# A nanobody against UPF0250 protein DKW60_18310

The target was the UPF0250 protein DKW60_18310 from Pseudomonadota, or possibly one domain of it. Its site spanned several strands and a neighbouring helix.

Target sequence: MSEEQESLIDFPCDFMIKAMGKTDSDFHQNVVEIGHRHDPKFDVTRIVARESKNGTYTSLSVTVYAESKPHLDKIYQDLFDNEHVLWAL

Starting nanobody (VHH): QVQLVESGGGSVQAGGSLRLSCAASGYTSSIKQMAWFRQAPGKGDERVAVIDIADGRTNYADSVKGRFTISQDNAKNTVYLQMNSLKPEDTALYYCASAQFDSYGEPEMNWGQGTQVTVSS

Backbone model:
């Protein structure tokens, strides 16, 4: 019996979260602030932005240095709590 | 593609309970997260709860923590929202949403039609 390779995470690691929000909002700025809160070396090179086809939504690929599962969970909760972050995958 | 159908809404007095269901059909194996949103009259949308389908991780809005519980039944492709200790402020159209990746790896969303919840004092 073998298990398929799953999303088992070896901490610590760089972990990529995909967030989505409205383009014409404080979404990008709020995600940057959350990144800095959780990773003191976080900077703009850790974010890659892409707009949806019609430009209404922006997708941010955000790489954070996650030290543990509880740390990553806190980052996800902060993203969830932010009114401008629609999804954090 | 994914289709979402909500049920379980209705009218209840303050302090009561309701359980909402959201049944997913279609290409459901691609779904990564499901969430409940609500829209009260004259207000913007509020995300109430989210569940990660793979690992069961949940998040809740502060306004509902301790009162609402999101859960899943993967065998039925269904998520639930158990709503306890309801308040008149919980009156809203409740709808579910799913997030998945399309064939290019971009996040994609689907929305249900919604089910009305009315809480009277």
């Amino acid at each position: 019996m073998s298990e398929e390779q799953e999303s088992l995470i070896d901490f610590p690691c760089d972990f990529m979260i995909k967030a989505m929000g409205k383009t014409d909002s404080d979404f990008h700025q709020n995600v940057v602030e959350i990144g800095h809160r959780h990773d003191p070396k976080f900077d703009v090179t850790r974010i890659v932005a892409r707009e949806s086809k019609n430009g209404t939504y922006t997708s941010l690929s955000v790489t954070v240095y996650a030290e543990s599962k509880p740390h990553l969970d806190k980052i996800y909760q902060d993203l969830f709590d932010n009114e401008h972050v629609l999804w954090a995958l | 593609q994914v289709q979402l159908v909500e049920s379980g809404g209705g009218s209840v007095q303050a302090g009561g309970s309701l359980r909402l269901s959201c049944a997913a059909s279609g290409y459901t194996s691609s779904i990564k997260q499901m969430a409940w949103f609500r829209q009260a009259p004259g207000k913007g949308d509020e995300r109430v709860a989210v569940i990660d389908i793979a690992d069961g991780r949940t998040n809740y809005a502060d306004s509902v923590k301790g009162r609402f519980t999101i859960s899943q039944d993967n065998a039925k492709n269904t998520v639930y929202l158990q709503m306890n200790s309801l308040k008149p402020e919980d009156t809203a159209l409740y709808y579910c949403a799913s997030a998945q990746f399309d064939s290019y790896g971009e996040p994609e969303m689907n929305w249900g039609q919604g089910t009305q919840v009315t809480v009277s004092s």

Numbering runs sequentially along each chain, without an antibody scheme. All structures and binding outcomes here were computed, not measured.

## CDR2 and the target helix

Threonine in place of the binder's Asn59, with leucine in place of Ala99, was predicted to impair binding. Asn59 had hydrogen-bonded to target Gln77 and rested on Phe80, while Ala99 in CDR3 lay against target Trp87. The variant could not be placed reliably, and neither swap could be blamed alone.

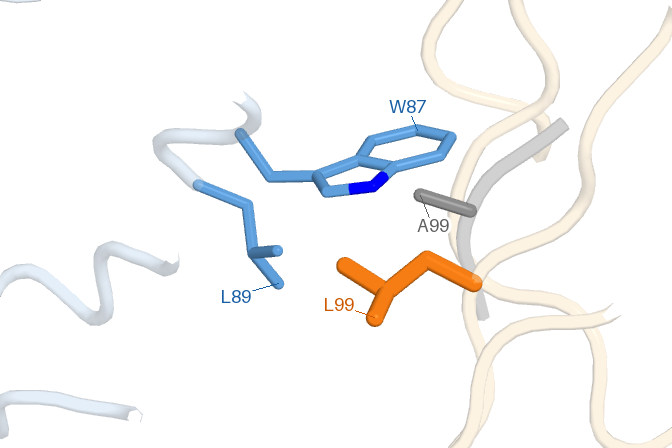
Leucine (orange) in place of Ala99 (gray), with target Trp87 and Leu89 (blue). The close-ups each come from a single predicted structure, whose polar contacts are dashed; the description keeps to bonds found in a majority of the models.

What serine in place of Asn59 did, basically, was boost predicted binding, and this became the best design so far. The shorter side chain gave up target Gln77 but hydrogen-bonded to Asp81 and the Phe80 backbone. Binder Phe37 also reached target Leu86 and Trp87, suggesting that the nanobody had settled differently.

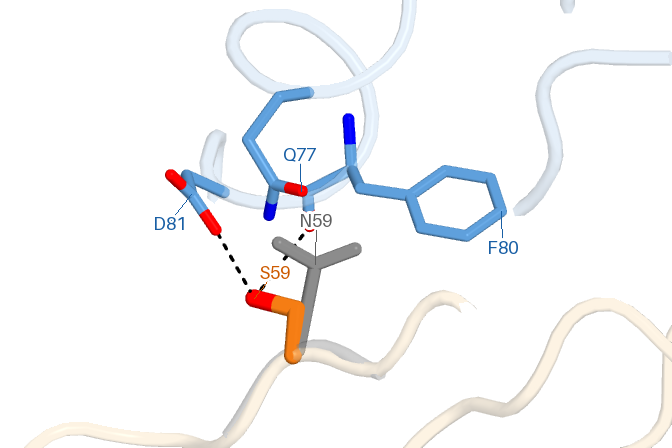
Serine in place of Asn59, with target Gln77, Phe80 and Asp81.

The takeaway for tyrosine in place of Ala35 and lysine in place of Ser59 was that modelled binding deteriorated sharply. No dependable pose emerged. Tyrosine may have crowded target Trp87, which Ala35 had touched, and lysine may have been too long to reproduce serine's hydrogen bonds.

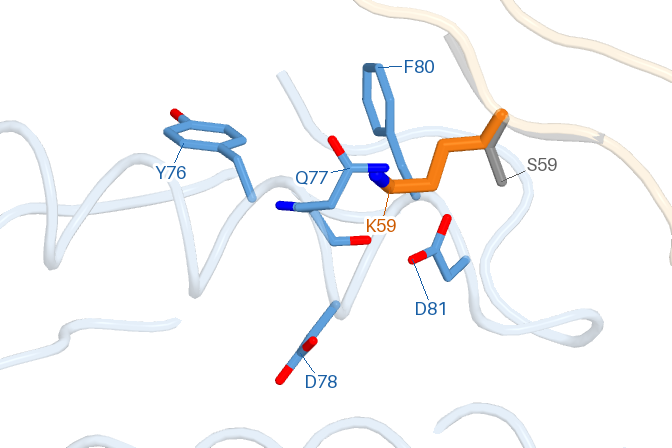
Lysine in place of Ser59, overlaid on the earlier pose near target Gln77, Phe80 and Asp81.

Lysine in place of Asp52, with proline in place of Glu106, was expected to impair binding severely. Asp52 had leaned on target Phe80, and Glu106 had formed salt bridges with target Lys18 and Arg50. The new arrangement was uncertain, but proline cannot pair with those charges, which plausibly contributed.

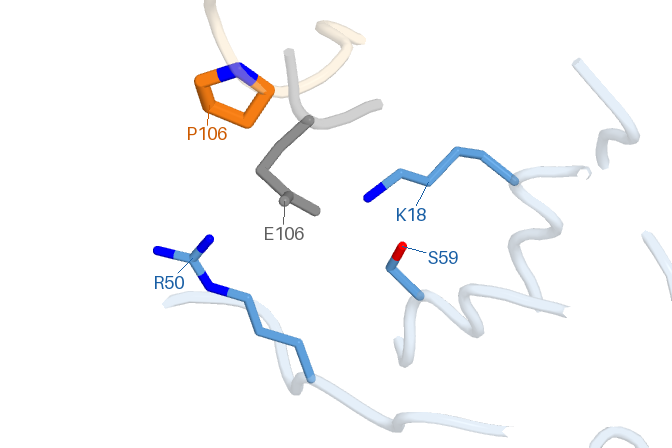
Proline in place of Glu106, overlaid on the earlier pose near target Lys18, Arg50 and Ser59.

## Around target Trp87

Leucine in place of Met34 and lysine in place of Ala35 greatly reduced computed binding, leaving no trustworthy pose. Met34 had only grazed target Trp87, whereas Ala35 sat against it. Fitting a long, charged side chain into a methyl group's space was a likely difficulty.

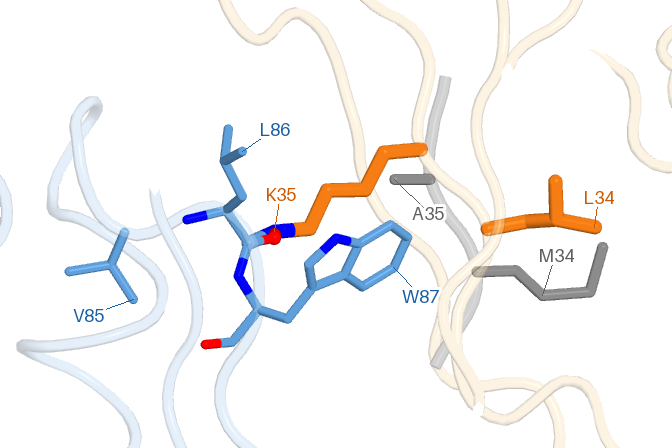
Lysine in place of Ala35 and leucine in place of Met34, with target Val85, Leu86 and Trp87.

With asparagine in place of Ser59 and valine in place of Ala99, predicted binding held about steady, and the swaps were not kept. Asparagine retained the hydrogen bond to the target's Phe80 backbone but lost the one to Asp81. Valine touched target Trp87 and Leu89 as alanine had, so a little extra bulk seemed tolerable there.

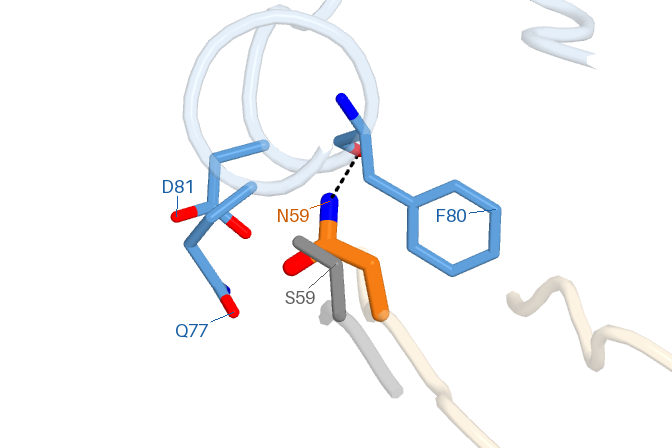
Asparagine in place of Ser59, with target Gln77, Phe80 and Asp81.

Valine in place of Ala35, with leucine in place of Ala99, was predicted to weaken binding greatly. Both alanines had lain against target Trp87, and the variant found no convincing fit. Since both replacements were hydrophobic, size was a likelier problem than polarity.

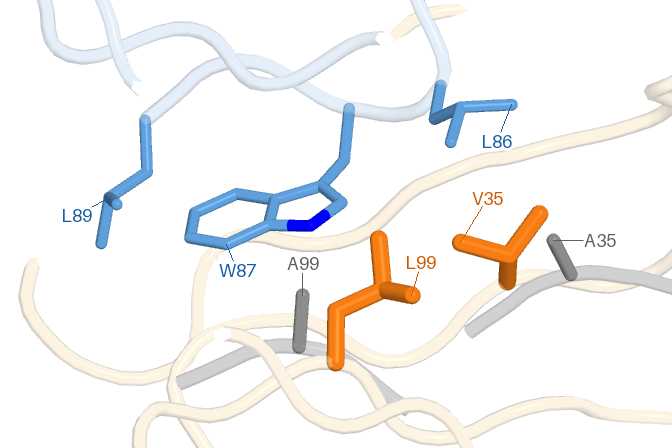
Leucine in place of Ala99 and valine in place of Ala35, with target Leu86, Trp87 and Leu89.

What arginine in place of Asp52 and glutamine in place of Met109 did was strengthen modelled binding, and both were carried forward. Glutamine kept methionine's contacts with target Met20 and Tyr57, and hydrogen-bonded to Trp87 where methionine had only packed. Arginine lay on target Phe80 as aspartate had, perhaps suiting an aromatic ring better. Binder Asp45 also gained a salt bridge to target Lys22, while binder Arg57 lost one to Asp73. Either swap could have supplied the gain.

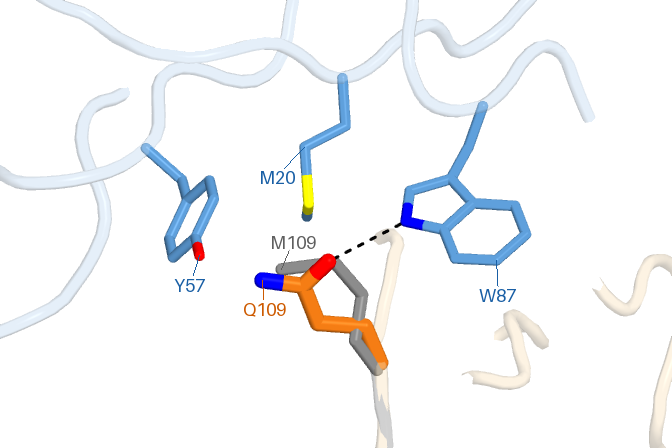
Glutamine in place of Met109, with target Met20, Tyr57 and Trp87.

For isoleucine in place of Ala97, the takeaway was a steep fall in predicted binding. Alanine had touched target Trp87, but isoleucine made no lasting contact. Binder Ala35 also lost Trp87, and binder Arg47 lost its hydrogen bond to the target's Leu86 backbone, as though the branched side chain had pushed the strand away.

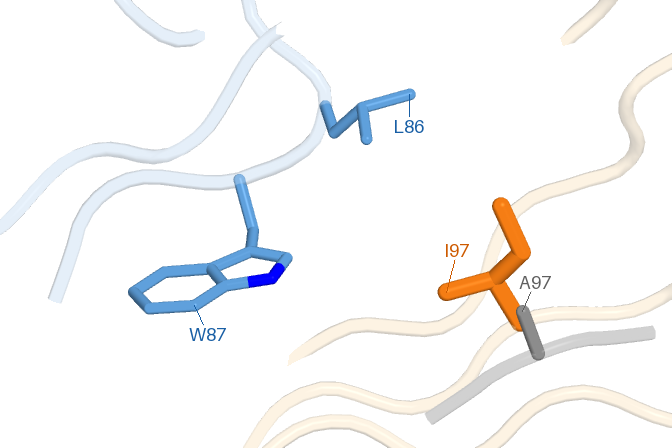
Isoleucine in place of Ala97, with target Leu86 and Trp87.

## CDR1 and the target's C-terminal strand

Arginine in place of Lys32, with tyrosine in place of Arg52, was expected to impair binding. Arg32 kept target Leu89 and added Met1, while Tyr52 kept target Phe80 and hydrogen-bonded to the Ala88 backbone. Losses elsewhere may have outweighed these gains: binder Arg57 stopped packing against Gln77 and Phe80, and binder Ala99 left Leu89.

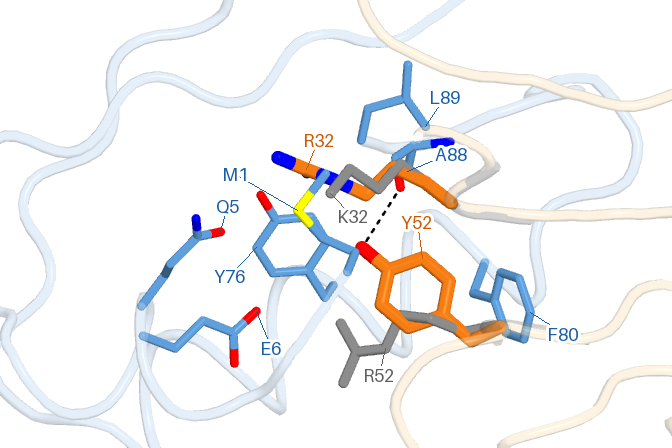
Tyrosine in place of Arg52 and arginine in place of Lys32, with target Met1, Phe80, Ala88 and Leu89.

The effect of glycine in place of Lys32 and leucine in place of Ala97 was to reduce computed binding. Glycine gave up most of lysine's contact with target Leu89. Leu97 still touched target Trp87, but Ala35 lost that ring and Arg47 lost its bond to Leu86, just as with isoleucine, again suggesting crowding.

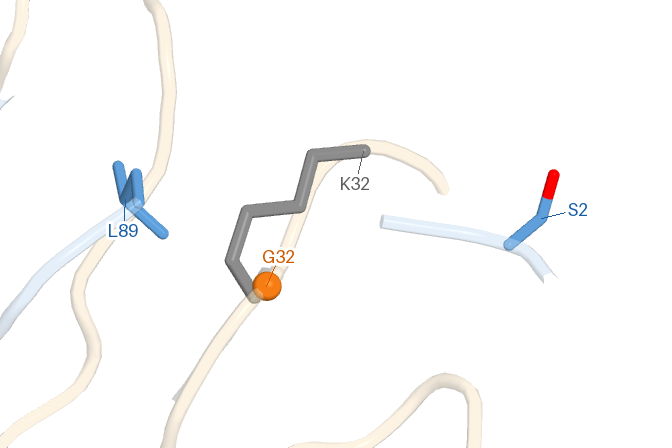
Glycine in place of Lys32, with target Ser2 and Leu89.

With valine in place of Ala35 and lysine in place of Ser98, predicted binding deteriorated badly. Ala35 had rested on target Trp87, which Ser98 scarcely reached. Without a reliable pose the cause stayed open, though the result again fitted a shortage of room at position 35.

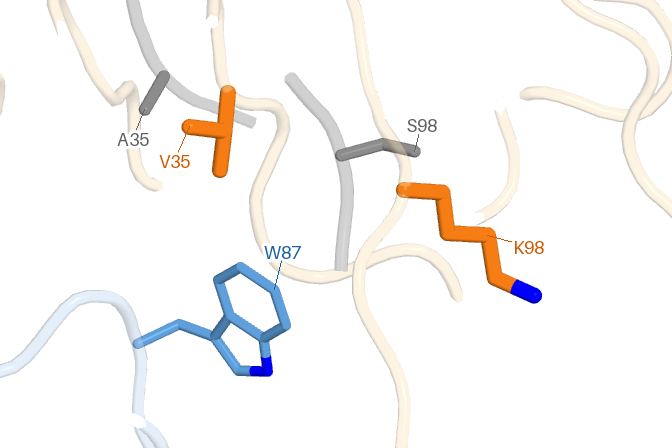
Valine in place of Ala35 and lysine in place of Ser98, with target Trp87.

## The helix edge and the strand face

Proline in place of Arg57, with tryptophan in place of Ser59, was predicted to weaken binding. Tryptophan preserved the contact with target Phe80 and the hydrogen bond to Asp81. Proline, however, lost arginine's hold on target Gln77 and Phe80, and binder Arg52 also left Phe80, probably loosening the grip on the helix.

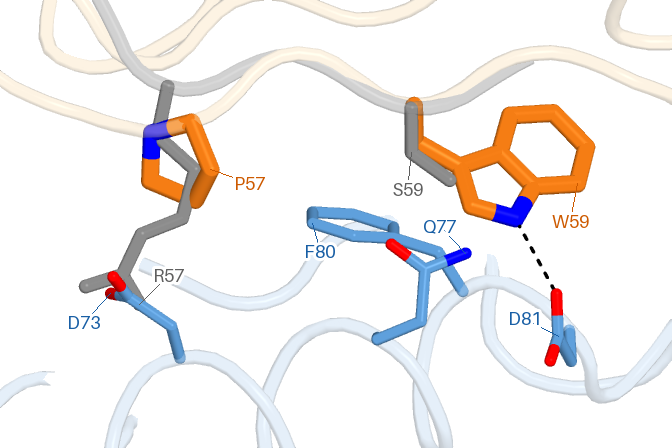
Tryptophan in place of Ser59 and proline in place of Arg57, with target Gln77, Phe80 and Asp81.

What asparagine in place of Ser59 and isoleucine in place of Pro107 did was boost modelled binding, giving a new best design so far. Proline had touched the target's Lys18 and Ser59, whereas isoleucine spread across its Lys18, Ala19, Met20, Trp87 and Leu89. Asn59 hydrogen-bonded to the target backbone at Phe80 and Asp81. Covering the largely hydrophobic strand face seemed the likelier benefit, although neither swap was tested alone on this design.

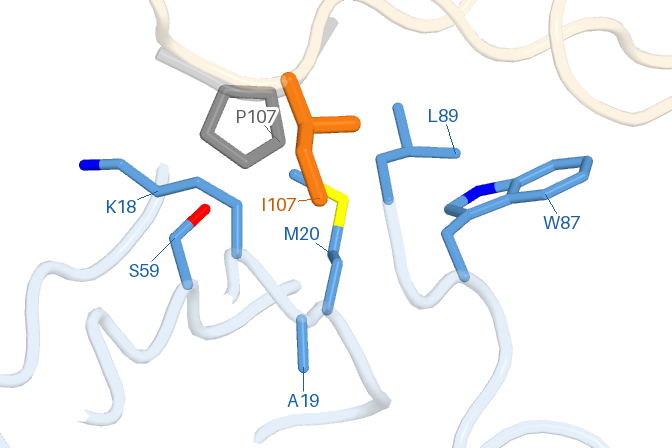
Isoleucine in place of Pro107, with target Lys18, Ala19, Met20, Trp87 and Leu89.

The takeaway for tyrosine in place of Ala35 and leucine in place of Ile51 was far poorer predicted binding. Tyrosine touched target Leu86 and Trp87 and hydrogen-bonded to the Leu86 backbone, while position 51 lost a faint contact with target Phe80. Making room for the ring may have disturbed other binder residues: Gln33 left Trp87, Arg57 lost its salt bridge to Asp81, and Asn59 lost its bond to Phe80.

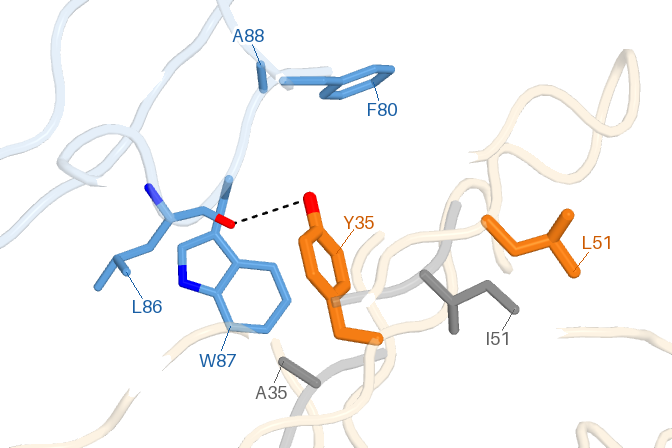
Tyrosine in place of Ala35 and leucine in place of Ile51, with target Phe80, Leu86 and Trp87.

Tyrosine in place of Lys32, with serine in place of Arg57, was expected to impair binding. Tyrosine met target Leu89 as lysine had. Serine was apparently too short to reach the helix, forfeiting arginine's packing against target Gln77 and Phe80 and its salt bridge to Asp81.

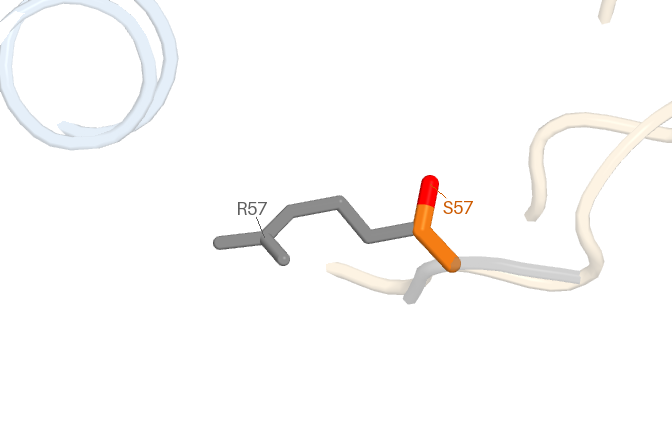
Serine in place of Arg57, with no target residue near enough to be drawn.

Leucine in place of Gln33 and asparagine in place of Ala35 cut computed binding drastically, and no credible pose remained. Gln33 had touched target Phe80, Trp87 and Leu89 and hydrogen-bonded to the Ala88 backbone, a bond that leucine's side chain cannot make. Asparagine may also have crowded Trp87.

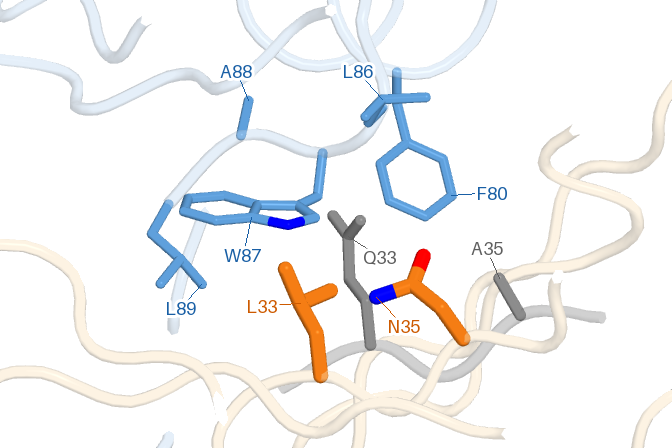
Leucine in place of Gln33 and asparagine in place of Ala35, with target Phe80, Trp87, Ala88 and Leu89.

## The whole interface

The best design overall carried arginine in place of Asp52, isoleucine in place of Pro107 and glutamine in place of Met109, with position 59 back at asparagine. It was predicted to bind far better than the starting nanobody, through a confidently modelled interface.

Final sequence: QVQLVESGGGSVQAGGSLRLSCAASGYTSSIKQMAWFRQAPGKGDERVAVIRIADGRTNYADSVKGRFTISQDNAKNTVYLQMNSLKPEDTALYYCASAQFDSYGEIEQNWGQGTQVTVSS

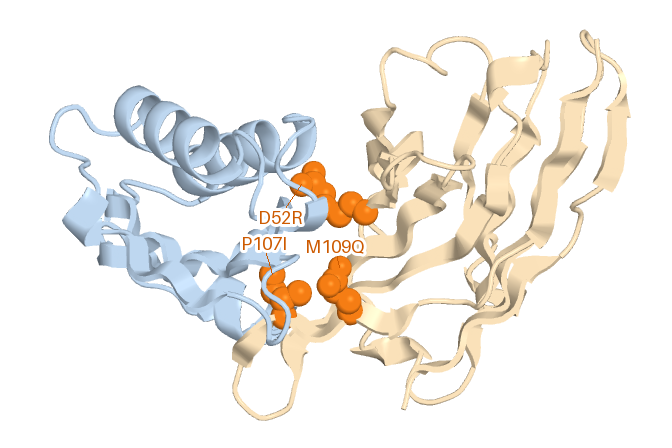
The final complex, with the target pale blue, the binder pale orange and side chains that differ from the start as orange spheres.

The predictions favored a binder that fitted closely around target Trp87 and Phe80. Against Trp87, that meant alanines at binder positions 35, 97 and 99, flanked by hydrophobic Ile107 and hydrogen-bonding Gln109, though each of those two arrived with another swap. Binder Gln33 and Arg47 supplied polar groups for the target backbone, and acidic Glu106 paired with target Lys18 and Arg50. At the helix, the favored binder residues were long arginines at 52 and 57 against Phe80, with serine or asparagine at 59 for hydrogen bonds.

Above all, the predictions argued against added bulk at the alanines facing Trp87: every variant that enlarged position 35 or 97, or put leucine at 99, fared worse. Paired swaps also suggested avoiding the loss of Gln33, Arg57 or Glu106.